Our target was a bacterial DUF6883 domain-containing protein, or possibly one domain of it, with this sequence: MLLPADARIAPEKITDYLLRPRDEHDKSRFLALAGYTVRDANRLEQDIRMQLLPLAAVHAGEDRYGWRYIIRGRLTGPNGRALSVLSVWMTEKATGVTKFITLYSDR

Our starting binder was a nanobody of 121 residues: QVQLVESGGALVQPGGSLRLSCAASGFTSSFDYDRWYRQAPGKEREWVAGIVSFLGIIKYEDSVKGRFTISRDDARNTVYLQMNSLKPEDTAVYYCAKEVHYDDSAPYEYWGQGTQVTVSS

In silico complex, binder last:
Amino acid sequence: MLLPADARIAPEKITDYLLRPRDEHDKSRFLALAGYTVRDANRLEQDIRMQLLPLAAVHAGEDRYGWRYIIRGRLTGPNGRALSVLSVWMTEKATGVTKFITLYSDR
Amino acid sequence: QVQLVESGGALVQPGGSLRLSCAASGFTSSFDYDRWYRQAPGKEREWVAGIVSFLGIIKYEDSVKGRFTISRDDARNTVYLQMNSLKPEDTAVYYCAKEVHYDDSAPYEYWGQGTQVTVSS
């Protein structure tokens, strides 16, 4: 199935989580392999929206608050390197809004 | 009010087993990353195990692989750490932690108060 093209990708999720170095569960070193730096926040948001969001989504779970979806795909960054990623999305039952949650390396 | 409460810590002989529980209350998020950490006296806190149950992702620190098993009971919102073949070096305060994705911000991290595990030689 396809998720809505207008799914929410919050700027804070990009700047304060994905691109922020962390001691554990650090996404920033993985994303840096494709050339993403803290200065590339707008590029990363656009790349997730244009390269991952249009791909087929798989239902991955449901609770009283929402539906979870996984999109597997490749994310090509500023240096031309493509990463294999697993992205996690959720549609909230109360609002109907679909939003980006996180991503993992899909090796 | 969100809260994590660990239980099950005890004094046990080498080779023994314990099961730790981490009960979560007040959480409304639909996506969580649950972990166990431990801290021995005079040492830094170290990661032990983690679970993202709806993705089937389970990971362990190398020193506990094959001896410890992390699991989750979604109905009770409780995470477990089954510890087998315990060694004196497993002596530590064990903490559970939960990474929660509520909204558009960076995920929130919550910690329990810890439960003491002592493996007496």

Let's begin with the site, numbering each chain sequentially rather than by an antibody convention. The target's strands offered a largely hydrophobic surface, including I70, V88, I101 and Y104. Its K13 and Y17 lay in helical segments, and its R22, H25 and Y65 in loops. The binder met this site with all three of its binding loops, CDR1, CDR2 and CDR3.

Every structure here was modeled, and every effect on binding is an estimate that no experiment has tested. A script chose the substitutions, and each trial was built on and compared with the best design so far, which I'll call the template.

## Trial 1: F31E

We began with F31E in CDR1, and computed binding held about level. The phenylalanine had rested on target I101 and T102, whereas the glutamate lay against target V88 and formed a salt bridge with R68. Binder V52 also reached target Y104. These gains may have offset the lost ring, and the template stayed as it was.

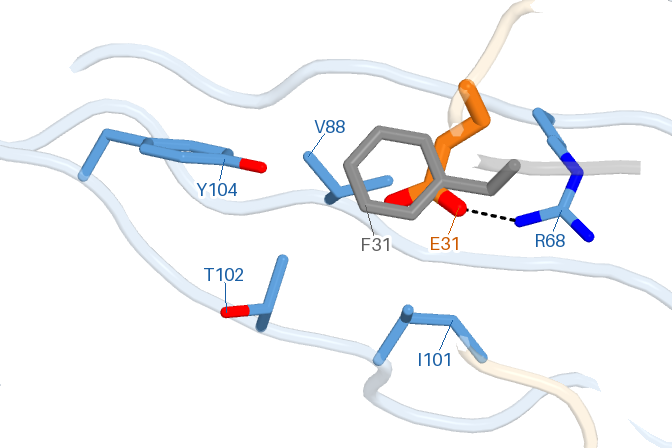
F31E near target R68, V88, I101 and T102, with the old binder overlaid on the new pose, the old side chain gray, the new one orange and target residues blue. Dashes in these pictures mark polar contacts in a single prediction; the text follows the consensus of the predictions, so the two can differ.

## Trial 2: S30V

Next door, S30V made no real difference to computed binding. Valine added contacts with target Y65, R68 and M90, but these did not earn it a place in the template. The hydrogen bond to target R68 survived, as a bond made through the backbone often can.

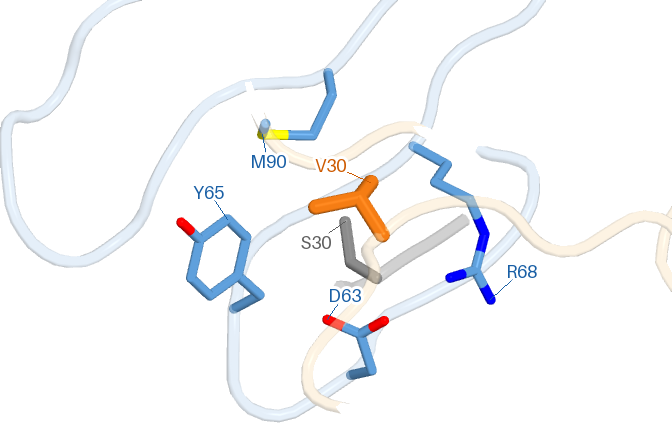
S30V beside target Y65, R68 and M90.

## Trial 3: E99W

With E99W in CDR3, computed binding went down. The glutamate had formed a salt bridge with target R22, which a bulky, neutral tryptophan cannot do. That is only a possible cause, because the variant could not be placed reliably on the target.

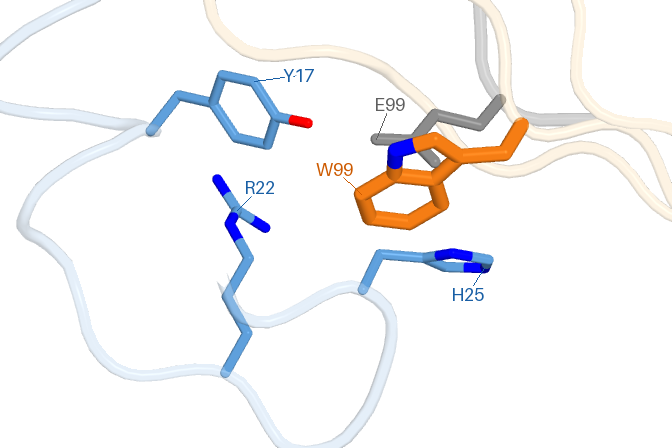
E99W with target Y17, R22 and H25.

## Trial 4: S30Y and F54D

Pairing S30Y in CDR1 with F54D in CDR2 left computed binding much the same. The tyrosine spread over target Y65, M90 and K99 and hydrogen-bonded to E92. Binder position 54 traded ring contacts with target A60, R68 and V88 for a salt bridge to R68. Gains and losses may have cancelled, and neither substitution was kept.

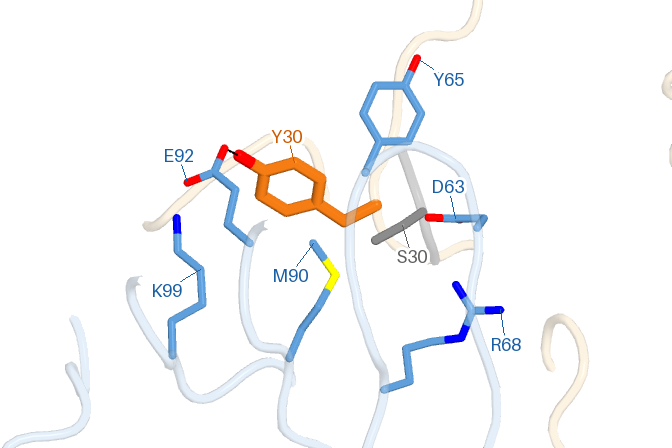
S30Y among target Y65, R68, M90, E92 and K99.

## Trial 5: F31K and E99P

When F31K in CDR1 came with E99P in CDR3, computed binding went down sharply. No trustworthy model of the complex emerged, so we can only reason from what was removed: a ring on target I101 and T102, and a charge paired with target R22. Proline may also have distorted CDR3, but the blame could not be divided.

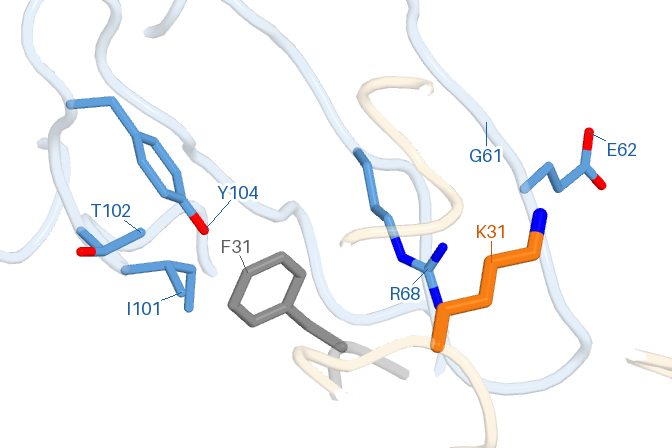
F31K, with the variant overlaid on the earlier design's pose, near target R68, I101 and T102.

## Trial 6: D103W and D104W

Two CDR3 substitutions, D103W and D104W, hardly moved computed binding. Binder W103 settled against target A10 and K99, where the aspartate had made little contact. Binder position 104, however, gave up its salt bridge to target R8 and its backbone hydrogen bond to K13, which now bonded to binder Y102. One tryptophan may have paid for the other, and the starting design remained the template.

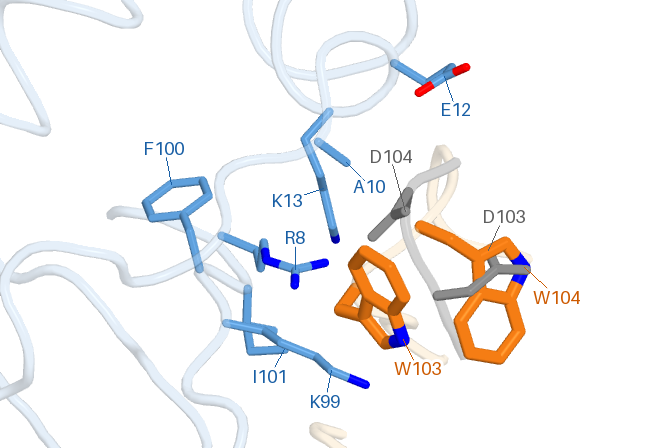
D103W and D104W near target R8, A10, K13 and K99.

## Trial 7: R35H and D103P

R35H in CDR1 arrived with D103P in CDR3, and computed binding went up. The arginine had only grazed target E24, while the more compact histidine lay against target H25 and hydrogen-bonded to it. The proline put its nonpolar ring on target K99 and I101, and binder Y102 gained a backbone hydrogen bond to target K13.

Two loosely engaged positions had thus found partners, although this trial could not say which mattered more. Both substitutions entered the template.

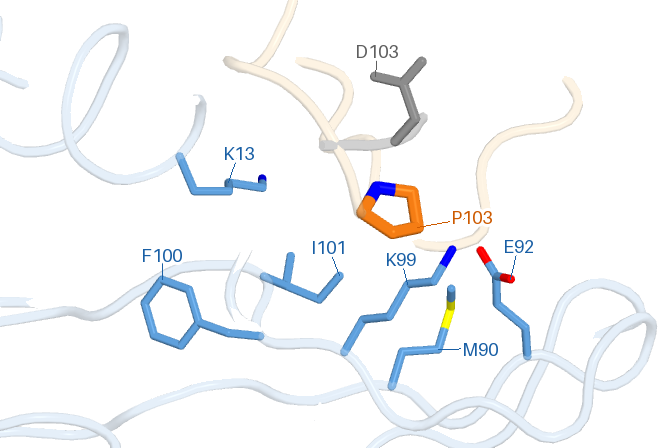
D103P beside target K13, K99 and I101.

## Trial 8: T28S

After T28S in CDR1, computed binding was essentially unchanged. Serine sat more closely against target Y65 than threonine had, while binder A106 lost contact with target Y17. The missing methyl group seemed to matter little, and the template kept its threonine.

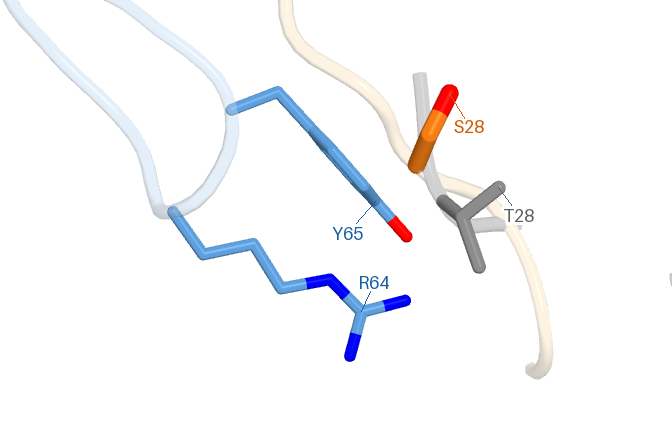
T28S with target R64 and Y65.

## Trial 9: P103W

Back in CDR3, P103W sent computed binding up. Proline had touched target K99 and I101, but tryptophan stretched across target Y65, M90, T91, E92 and K99. Its broad ring probably buried more surface, including the carbon stems of those charged side chains. The gain came even though binder S30 lost its hydrogen bond to target R68, and W103 was carried forward.

You'll recall that this same tryptophan brought no net gain in trial 6. There it had different company, binder W104 and R35, so context apparently mattered.

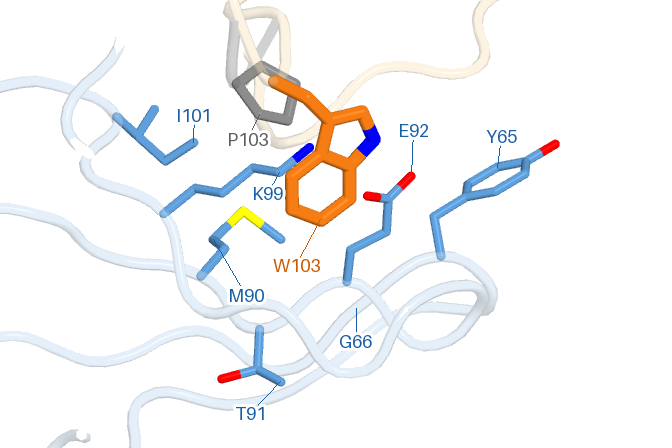
P103W among target Y65, M90, T91, E92 and K99.

## Trial 10: Y102D

One position earlier, Y102D took computed binding down. Both residues made the same backbone hydrogen bond to target K13, so the contacts did not explain the drop. Perhaps the tyrosine helped CDR3 hold its shape.

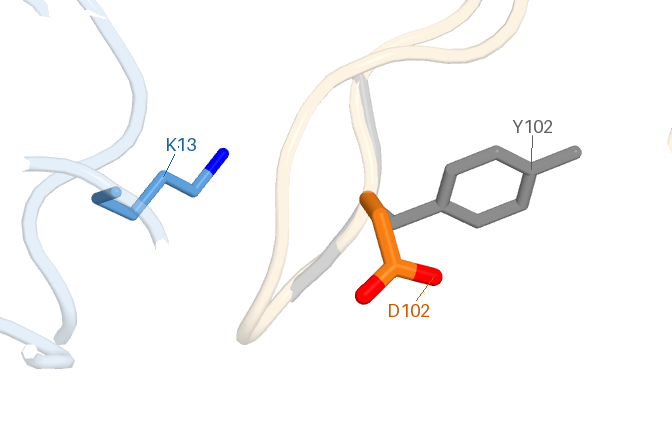
Y102D next to target K13.

## Trial 11: L55P

With L55P in CDR2, computed binding went down a long way. Leucine had covered target I70, L86, V88 and Y104, and proline reached only the first two. Binder Y33 also came away from target Y104. Proline probably covered this hydrophobic patch too poorly, and may have strained the loop as well. New contacts elsewhere did not compensate.

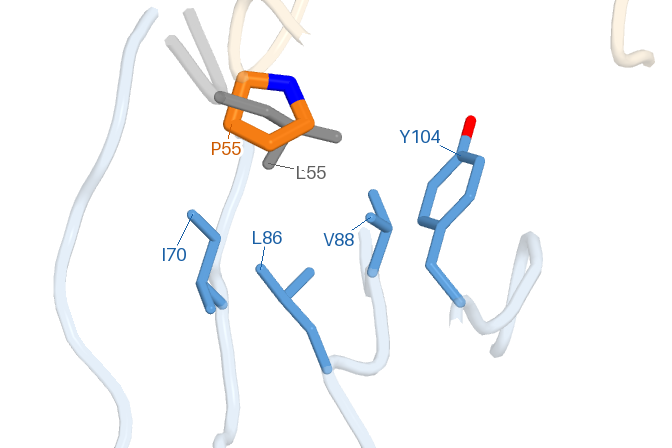
L55P with target I70, L86, V88 and Y104.

## Trial 12: Y33P

Another proline substitution, Y33P in CDR1, pushed computed binding up and joined the template. The contacts offered no explanation. Tyrosine had leaned on target Y104, which proline scarcely reached. Binder F31 also left target I101, and binder E99 lost its salt bridge to target R22. Proline may have favored a useful CDR1 conformation, but that is conjecture.

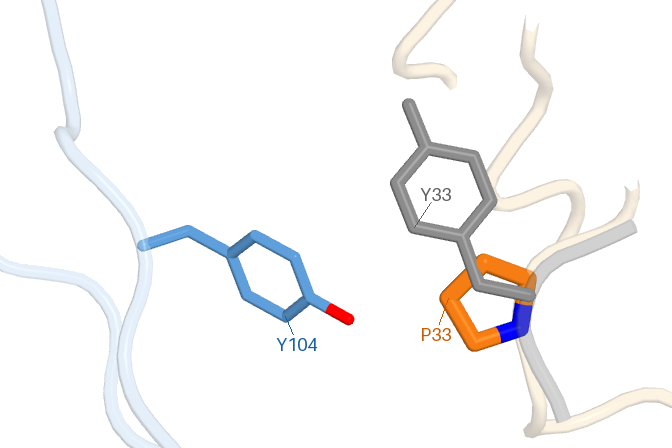
Y33P near target Y104.

## Trial 13: S29T and F31H

Two substitutions in CDR1, S29T and F31H, together brought computed binding down. Binder position 29 stayed at the fringe of the interface. In this template, binder F31 lay along target G61, E62, D63 and R68, and histidine retained only G61 and R68. The smaller, more polar ring was the likelier cause, though it was never tested alone.

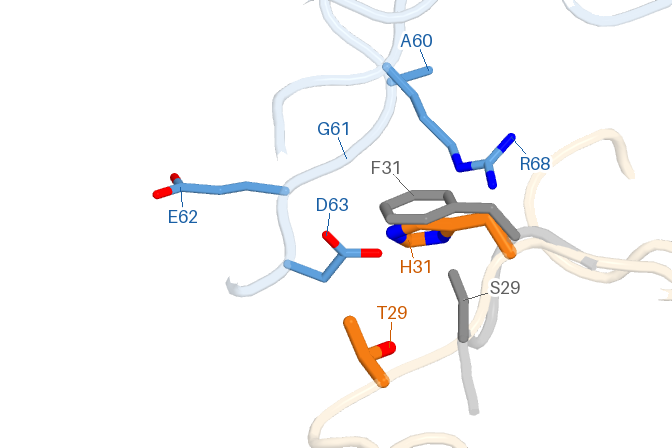
S29T and F31H by target G61, E62, D63 and R68.

## Trial 14: V52L

V52L added one carbon in CDR2, and computed binding went down steeply. Leucine touched target Y104 just as valine had, but binder L55 and I57 both lost their hold on that ring. The larger side chain may have crowded its neighbors away. Notice that a substitution can keep its own contact while the cluster around it suffers.

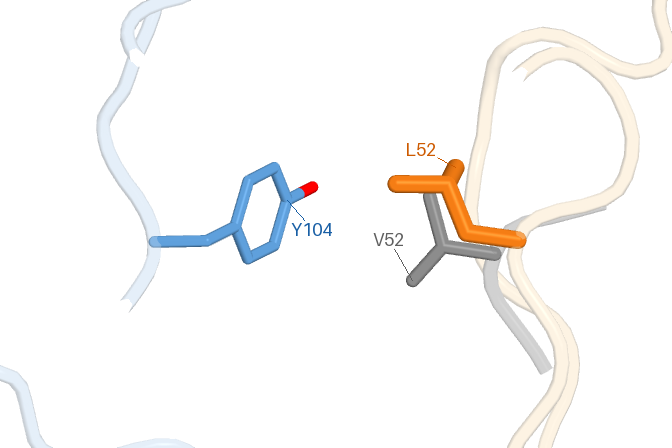
V52L beside target Y104.

## Trial 15: S105G

For S105G in CDR3, computed binding stayed about where it was. Glycine preserved the backbone hydrogen bond to target K13, which suggested that the serine side chain was dispensable. Binder P107 picked up a contact with target R22, but the template did not change.

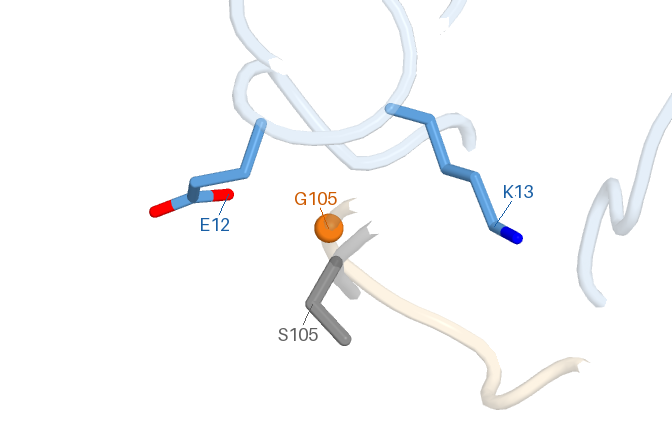
S105G with target E12 and K13.

## Trial 16: H35R and A106P

H35R restored the CDR1 arginine, alongside A106P in CDR3, and computed binding went down. Locally, little seemed lost: arginine still hydrogen-bonded to target H25, and proline kept target Y17 while adding D16. Elsewhere, despite some new polar contacts, binder E99 and E109 lost their interactions with target H25, and binder I57 left target Y104. Arginine may have disturbed the group around H25, though the proline could also have been responsible.

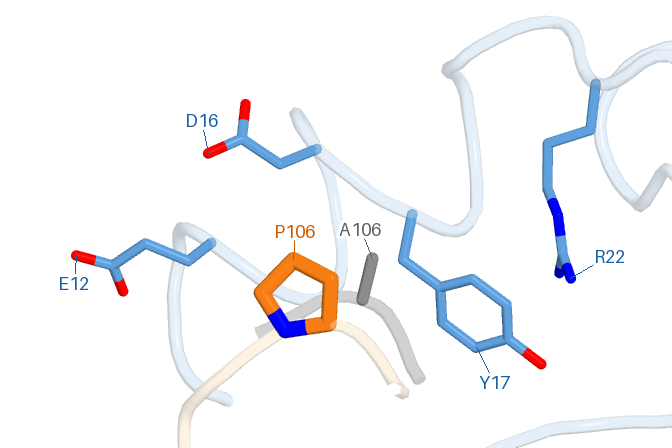
A106P near target D16 and Y17.

## Trial 17: D104S and A106V

The CDR3 pair D104S and A106V moved computed binding down. The aspartate had brushed target A10, E12 and K13, while serine found no consistent partner. Valine met target D16 instead of Y17, where alanine had rested. An acidic neighbor may suit a nonpolar side chain less than an aromatic ring does, but neither substitution was isolated.

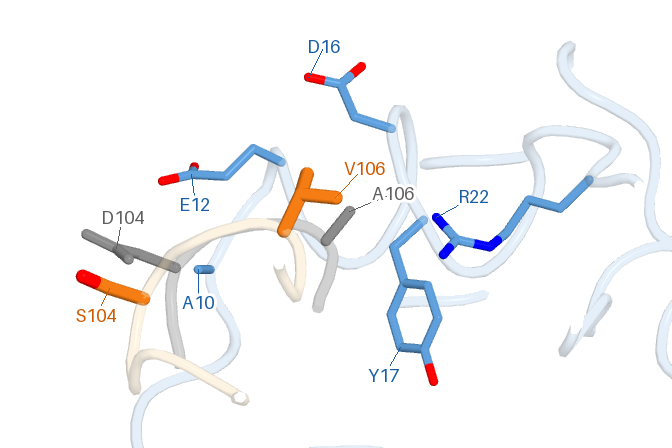
D104S and A106V with target A10, E12, D16 and Y17.

## Trial 18: E99R

E99R reversed a charge in CDR3 and drove computed binding far down. Arginine kept the glutamate's contact with target H25 and even added a hydrogen bond, so direct contacts did not account for the loss. A long, positive side chain may have been unwelcome near target R22.

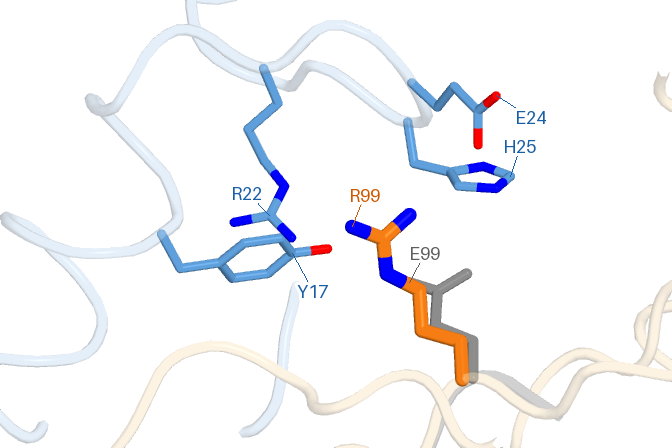
E99R among target Y17, R22, E24 and H25.

## The resulting design and its lessons

The best design overall came from trial 12, and its computed binding stood far above that of the start. It carried Y33P, R35H and D103W, the last reached by way of proline.

Here is its sequence: QVQLVESGGALVQPGGSLRLSCAASGFTSSFDPDHWYRQAPGKEREWVAGIVSFLGIIKYEDSVKGRFTISRDDARNTVYLQMNSLKPEDTAVYYCAKEVHYWDSAPYEYWGQGTQVTVSS

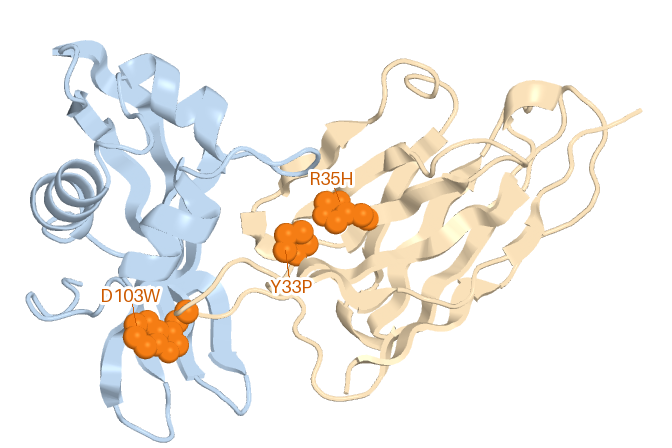
The whole final complex, with the target pale blue, the binder pale orange and the side chains changed by Y33P, R35H and D103W as orange spheres.

So what did this target want from a binder? The final interface was modeled with confidence, and the predictions favored a closely fitted hydrophobic CDR2. Binder V52, L55 and I57 shared target Y104, while binder F54 and L55 covered target I70. In CDR1, they favored proline at 33 and, less certainly, phenylalanine at 31.

Around target H25, the predictions favored a polar group of binder residues: H35, Y37, E99 and E109. Glutamate fared best among the residues tried at 99, while the case for histidine at 35 rested on paired substitutions. Further along CDR3, they favored tyrosine at 102 and a large aromatic at 103, which finally lay against target R8, A10 and K99. Binder H101, A106 and P107 gathered on target Y17, and the loop's backbone hydrogen-bonded to target K13.

The predictions argued most strongly against leucine at binder position 52, proline at 55 and arginine at 99, and also against tryptophan at 99 and aspartate at 102. Binder positions 28, 30 and 105 tolerated the substitutions tried. Added contacts alone did not reliably raise computed binding, so the predictions favored filling loosely engaged positions while preserving the fit around target Y104 and H25.